# A nanobody against an HPt domain protein

The target is a histidine-containing phosphotransfer (HPt) domain-containing protein from *Desulfonatronum thiosulfatophilum*: MAPNLLENTQTDQAVSAVFDREGLLRRLMGDEEMVFSIMDMFLKTAAERISELNTRFEKNDMPAIWNEAHAIKGSALNAGFSAIAEVGVRLEQAAKEQDVAHISNLLIELERQYNLAQRFHRQQ

The starting binder is a 126-residue nanobody (VHH): QVQLVESGGGLVQAGGSLRLSCAVSGRTSSISQVGWFRQAPGKEREFVAGIVLITEYTYVADSAKGRFTISRDNAKNSVYLQMDSLKPEDTALYYCAAAEKIAISRMKRPSVYDYWGQGTQVTVSS

## The site

The nanobody meets a helical surface with two loops. Its CDR2 lies along the target's stretch from Lys44 to Glu58, while CDR3 touches both that stretch and another, from Ile108 to Asn115. Numbering is sequential along each chain and follows no antibody scheme.

All structures and binding outcomes here are computed, not measured. Each variant is compared with the parent sequence, meaning the best design up to that point.

## CDR3 against the helices

R106S, in CDR3, is predicted to be harmful. The binder's Arg106 rests against the target's Ile108, and with serine the complex has no reliable pose. Serine may be too short to replace arginine's long side chain.

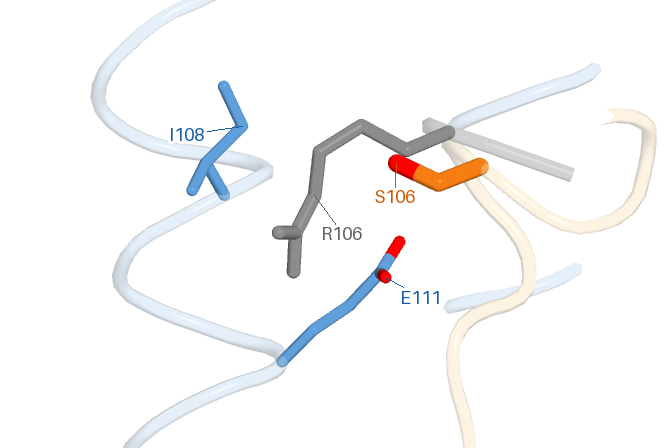
R106S beside target Ile108 and Glu111, with the old side chain gray, the new one orange and target residues blue. Each close-up shows one of several predicted models, with close polar atoms joined by dashes; the text goes by what most predictions agree on, which may be fewer bonds.

R106L also ranks lower. Leucine might seem a natural partner for the target's Ile108, yet the binder's placement is again uncertain, suggesting that arginine supplies more than hydrophobic surface.

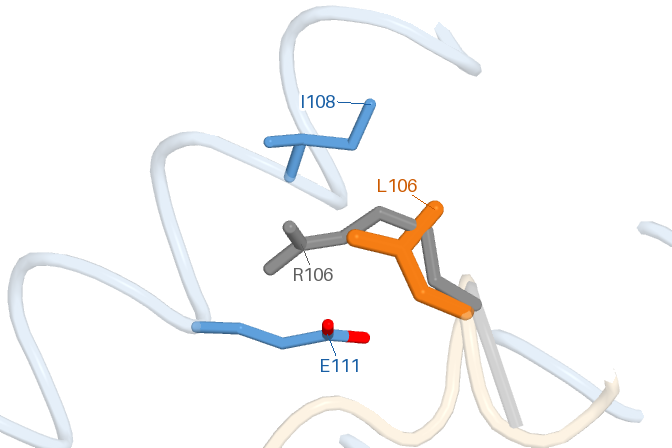
R106L laid onto the parent's pose, near target Ile108 and Glu111.

With I102L, predicted binding is stronger. Like isoleucine, leucine packs against the target's Tyr114 and makes a backbone hydrogen bond to its Asn115, but it also reaches target Ile50. The two side chains are isomers, so moving the branch point probably improves the fit. This variant becomes the parent sequence.

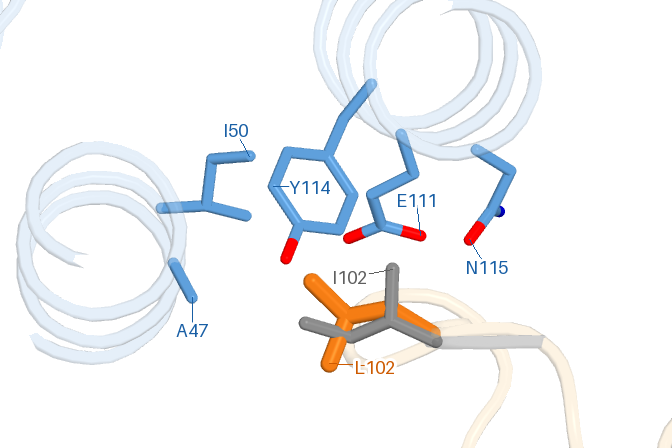
I102L among target Ala47, Ile50, Tyr114 and Asn115.

A103R ranks below the new parent. The binder's Ala103 only grazes the target's Glu111, and the arginine variant cannot be placed with confidence. A nearby opposite charge is not enough, perhaps because a long side chain has no room here.

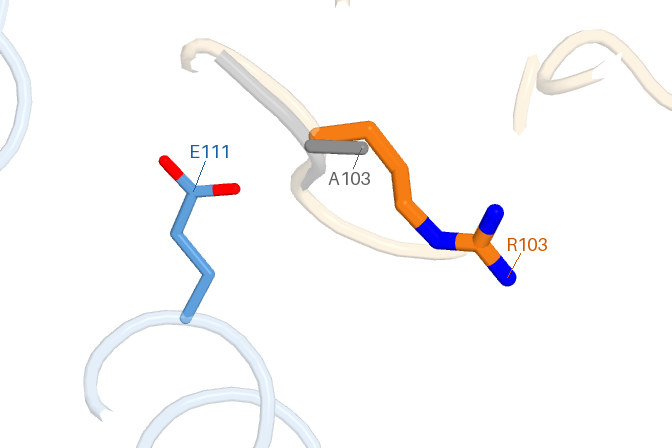
A103R next to target Glu111.

L102H is predicted to be very harmful. Leucine's contacts with target Ile50 and Tyr114 give way to an uncertain pose. A polar imidazole ring is probably a poor match for this largely nonpolar patch.

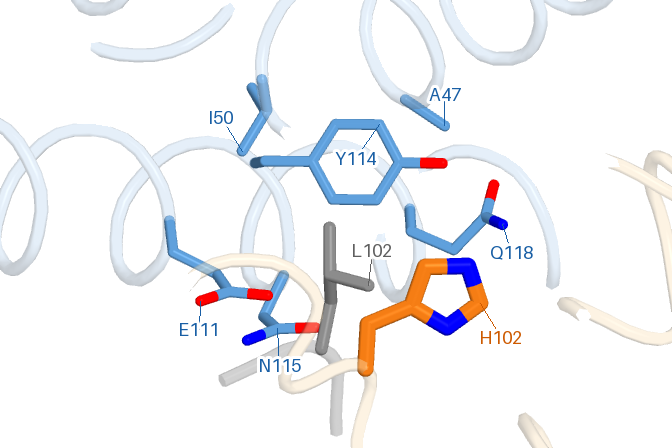
L102H with target Ala47, Ile50, Tyr114 and Asn115.

## Hydroxyl side chains in CDR2 and CDR3

The CDR2 substitution T55L ranks far lower. The binder's Thr55 sits against target Ala47, Glu48 and Ser51 and hydrogen-bonds to that serine, whereas leucine yields no dependable pose. Added bulk, the missing hydroxyl or both could be responsible.

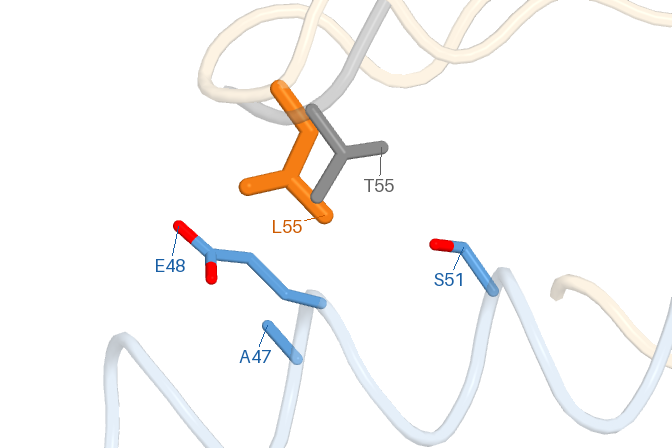
T55L facing target Ala47, Glu48 and Ser51.

Predicted binding is much weaker with S105L, in CDR3. The binder's Ser105 makes backbone hydrogen bonds to target Asn54 and Glu111, and its side chain also bonds to Glu111. Leucine has no hydroxyl to offer the carboxylate, which may be why its placement is unresolved.

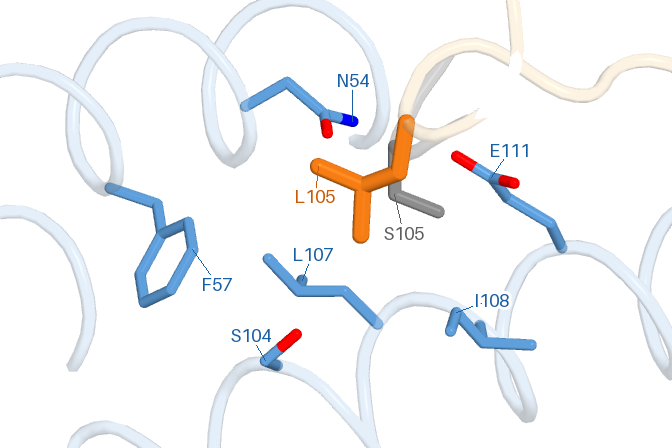
S105L near target Asn54, Phe57, Ile108 and Glu111.

Y57V, in CDR2, is predicted to be harmless but brings no gain, so the parent sequence stays. Tyrosine lies against the target's Ser51 and Thr55, while valine keeps only Ser51. The ring's extra contact apparently adds little.

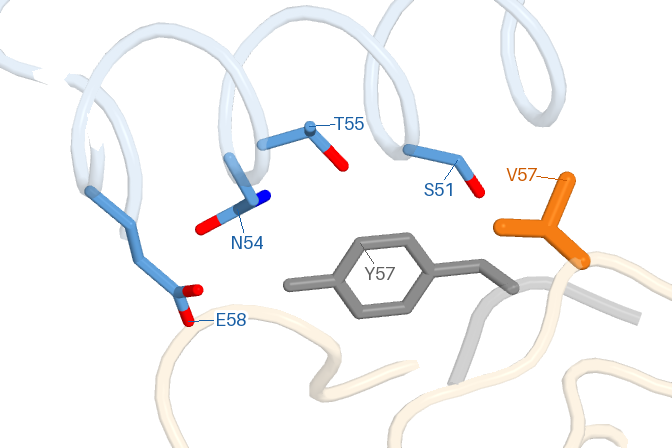
Y57V alongside target Ser51, Asn54, Thr55 and Glu58.

Y57R ranks higher and is carried forward. Arginine keeps the contact with target Ser51 and forms salt bridges with Glu48 and Glu52, one helical turn apart. This charge pairing seems to outweigh the loss of two contacts, one with target Thr55 and one between binder Leu102 and target Ile50.

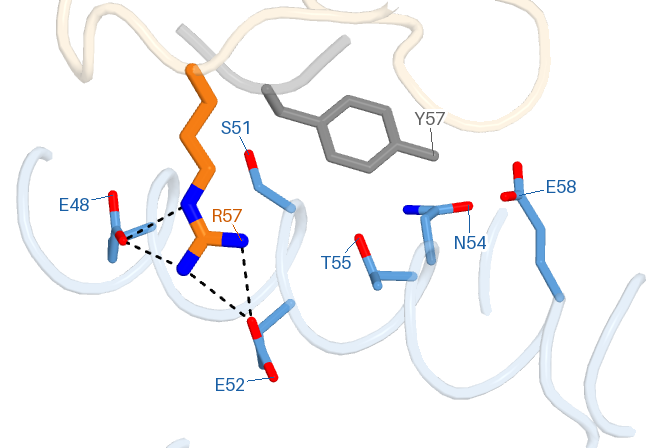
Y57R with target Glu48, Ser51, Glu52 and Thr55.

## The centre and flanks of the interface

L102G makes predicted binding far weaker. In this parent, leucine nestles against target Ala47 and Tyr114, and with glycine no clear pose emerges. Removing the side chain probably leaves that patch uncovered and may loosen CDR3.

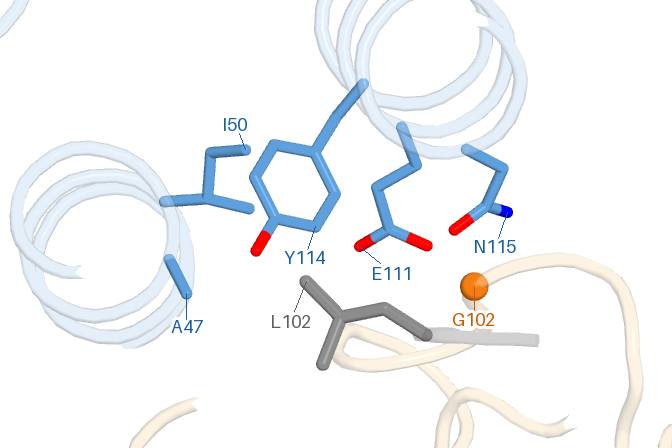
L102G amid target Ala47, Ile50, Tyr114 and Asn115.

Y59L ranks about level with the parent sequence and is not kept. The binder's Tyr59, in CDR2, only brushes target Ser51, and leucine makes no lasting contact. There appears to be little here to lose.

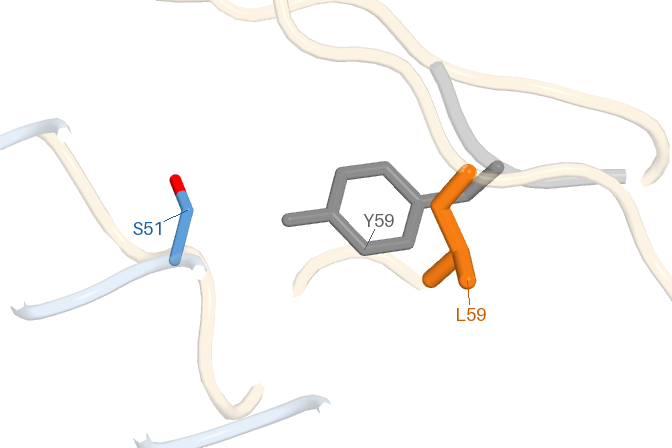
Y59L near target Ser51.

R106L, now made in the parent carrying Y57R/I102L, is predicted to be harmful. Here the binder's Arg106 forms a salt bridge with target Glu111, while leucine has no consistent contact with the target. Loss of the positive charge could explain the results for both serine and leucine at this position.

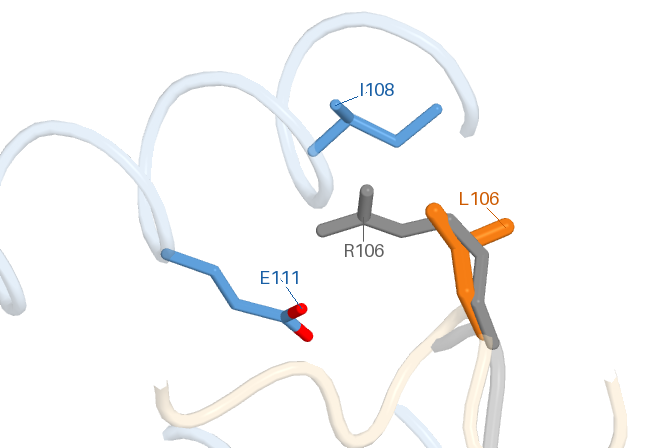
R106L beside target Ile108 and Glu111.

K101N, in CDR3, is predicted to be very helpful and joins the parent sequence. Both side chains touch target Asn115, but asparagine adds a hydrogen bond to target Arg119. Its neutral amide can accept such a bond, whereas positively charged lysine cannot and may be repelled by the arginine.

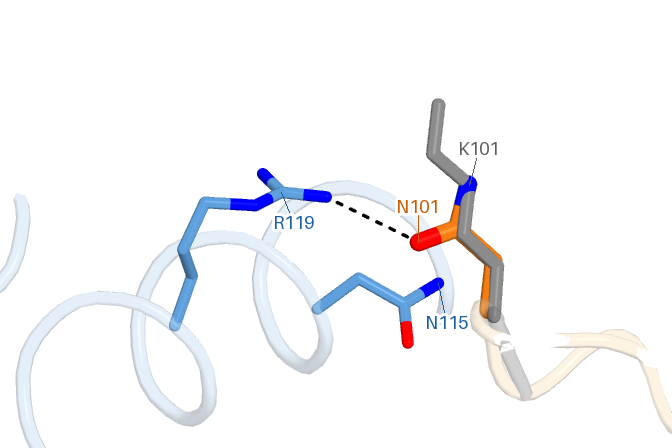
K101N with target Asn115 and Arg119.

## Charged and nonpolar surfaces under both loops

The reversion R57Y ranks lower. Tyrosine still touches target Ser51 but gives up the salt bridges to Glu48 and Glu52. The binder's Thr55 regains a hydrogen bond to target Ser51, which seems too little to compensate.

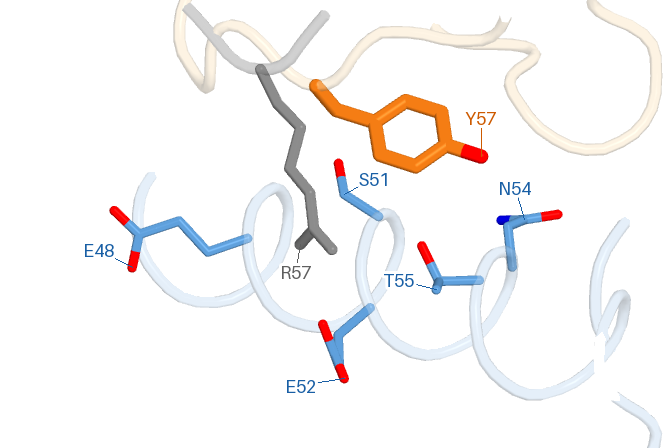
R57Y facing target Glu48, Ser51 and Glu52.

R57H likewise weakens predicted binding. Histidine retains only the contact with target Ser51. It is shorter than arginine and mostly uncharged at neutral pH, which supports the inference that this position benefits from a charge able to reach the glutamates.

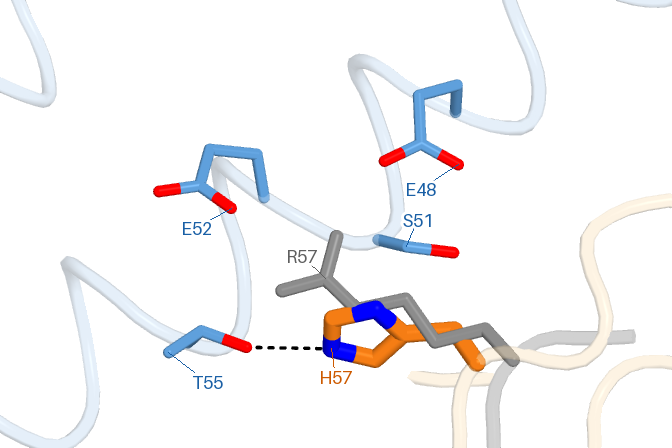
R57H next to target Glu48, Ser51, Glu52 and Thr55.

S105Y is predicted to be harmful. Tyrosine makes backbone hydrogen bonds to target Asn54 and Glu111 and spreads over the target's Asn54, Phe57, Ser104, Leu107 and Ile108. However, the side-chain bond to Glu111 disappears, and binder Arg106 no longer rests on target Ile108. Taken with S105L, this suggests that a well-placed hydroxyl matters more here than added surface.

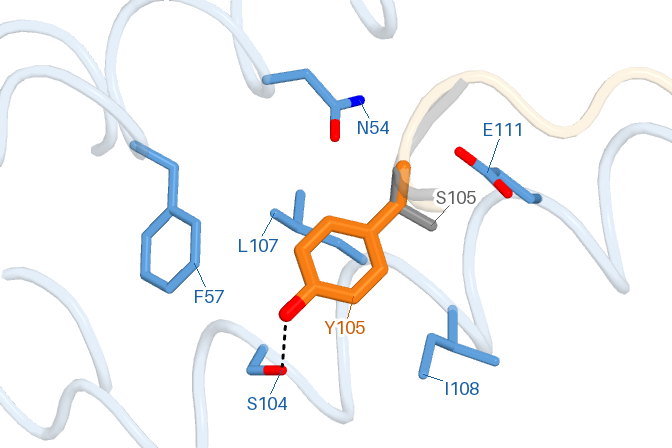
S105Y among target Asn54, Phe57, Ser104, Leu107, Ile108 and Glu111.

I54P, in CDR2, leaves predicted binding about unchanged, and isoleucine stays. The binder's Ile54 leans on target Lys44, while proline just skims target Ala47. The lysine contact therefore looks dispensable.

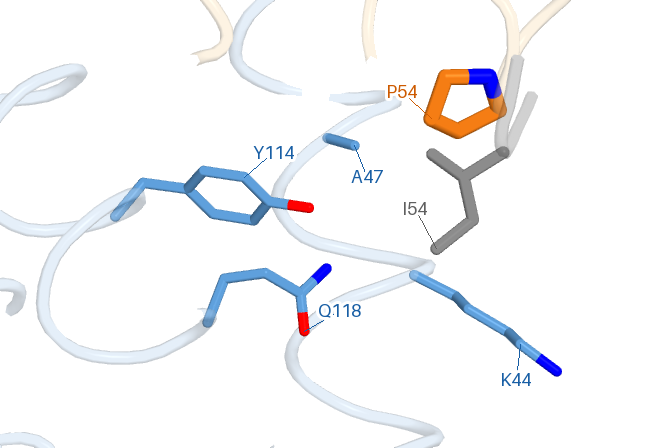
I54P near target Lys44, Ala47, Tyr114 and Gln118.

L102F ranks far lower. Phenylalanine touches the same target residues as leucine, namely Ala47, Ile50 and Tyr114, and keeps the backbone hydrogen bond to Asn115. The contacts do not explain the drop, although the larger, rigid ring may fit with some strain.

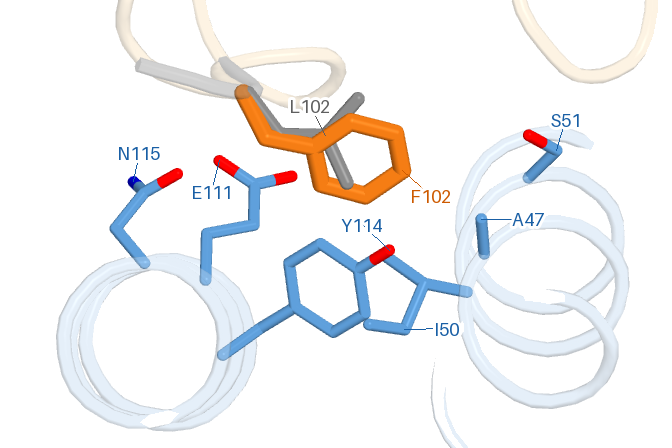
L102F with target Ala47, Ile50, Tyr114 and Asn115.

## The whole interface

The best design overall carries Y57R/K101N/I102L: QVQLVESGGGLVQAGGSLRLSCAVSGRTSSISQVGWFRQAPGKEREFVAGIVLITERTYVADSAKGRFTISRDNAKNSVYLQMDSLKPEDTALYYCAAAENLAISRMKRPSVYDYWGQGTQVTVSS

It ranks far higher than the starting nanobody, and its interface is predicted with moderate confidence.

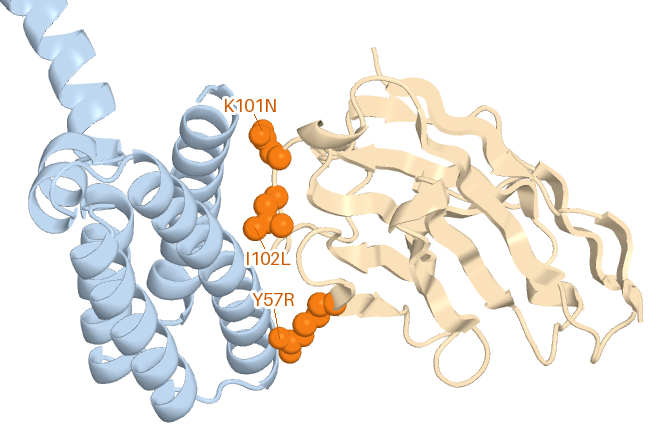
The final complex, with the target pale blue, the binder pale orange and the side chains of Y57R/K101N/I102L as orange spheres.

## What this target wants from a binder

In CDR3, the predictions favor a medium-sized aliphatic side chain at position 102, against the target's Ala47, Ile50 and Tyr114. Leucine ranks above isoleucine and far above glycine, histidine and phenylalanine. The binder's Ile104 also covers target Ile50, Ser51 and Asn54, though no variant tests its importance.

Around this nonpolar centre, the predictions favor matched polar partners. Binder Asn101 hydrogen-bonds to target Arg119, and binder Ser105 and Arg106 both engage target Glu111. In CDR2, arginine at position 57 pairs with target Glu48 and Glu52, and compact threonine is preferred to leucine at 55. Binder positions 54 and 59 each tolerate the one substitution tried.

The changes to avoid in the binder, by these predictions, are bulky replacements at 55 and 105, arginine at 103, loss of the positive charge at 57 or 106, a return to lysine at 101, and either a ring or glycine at 102.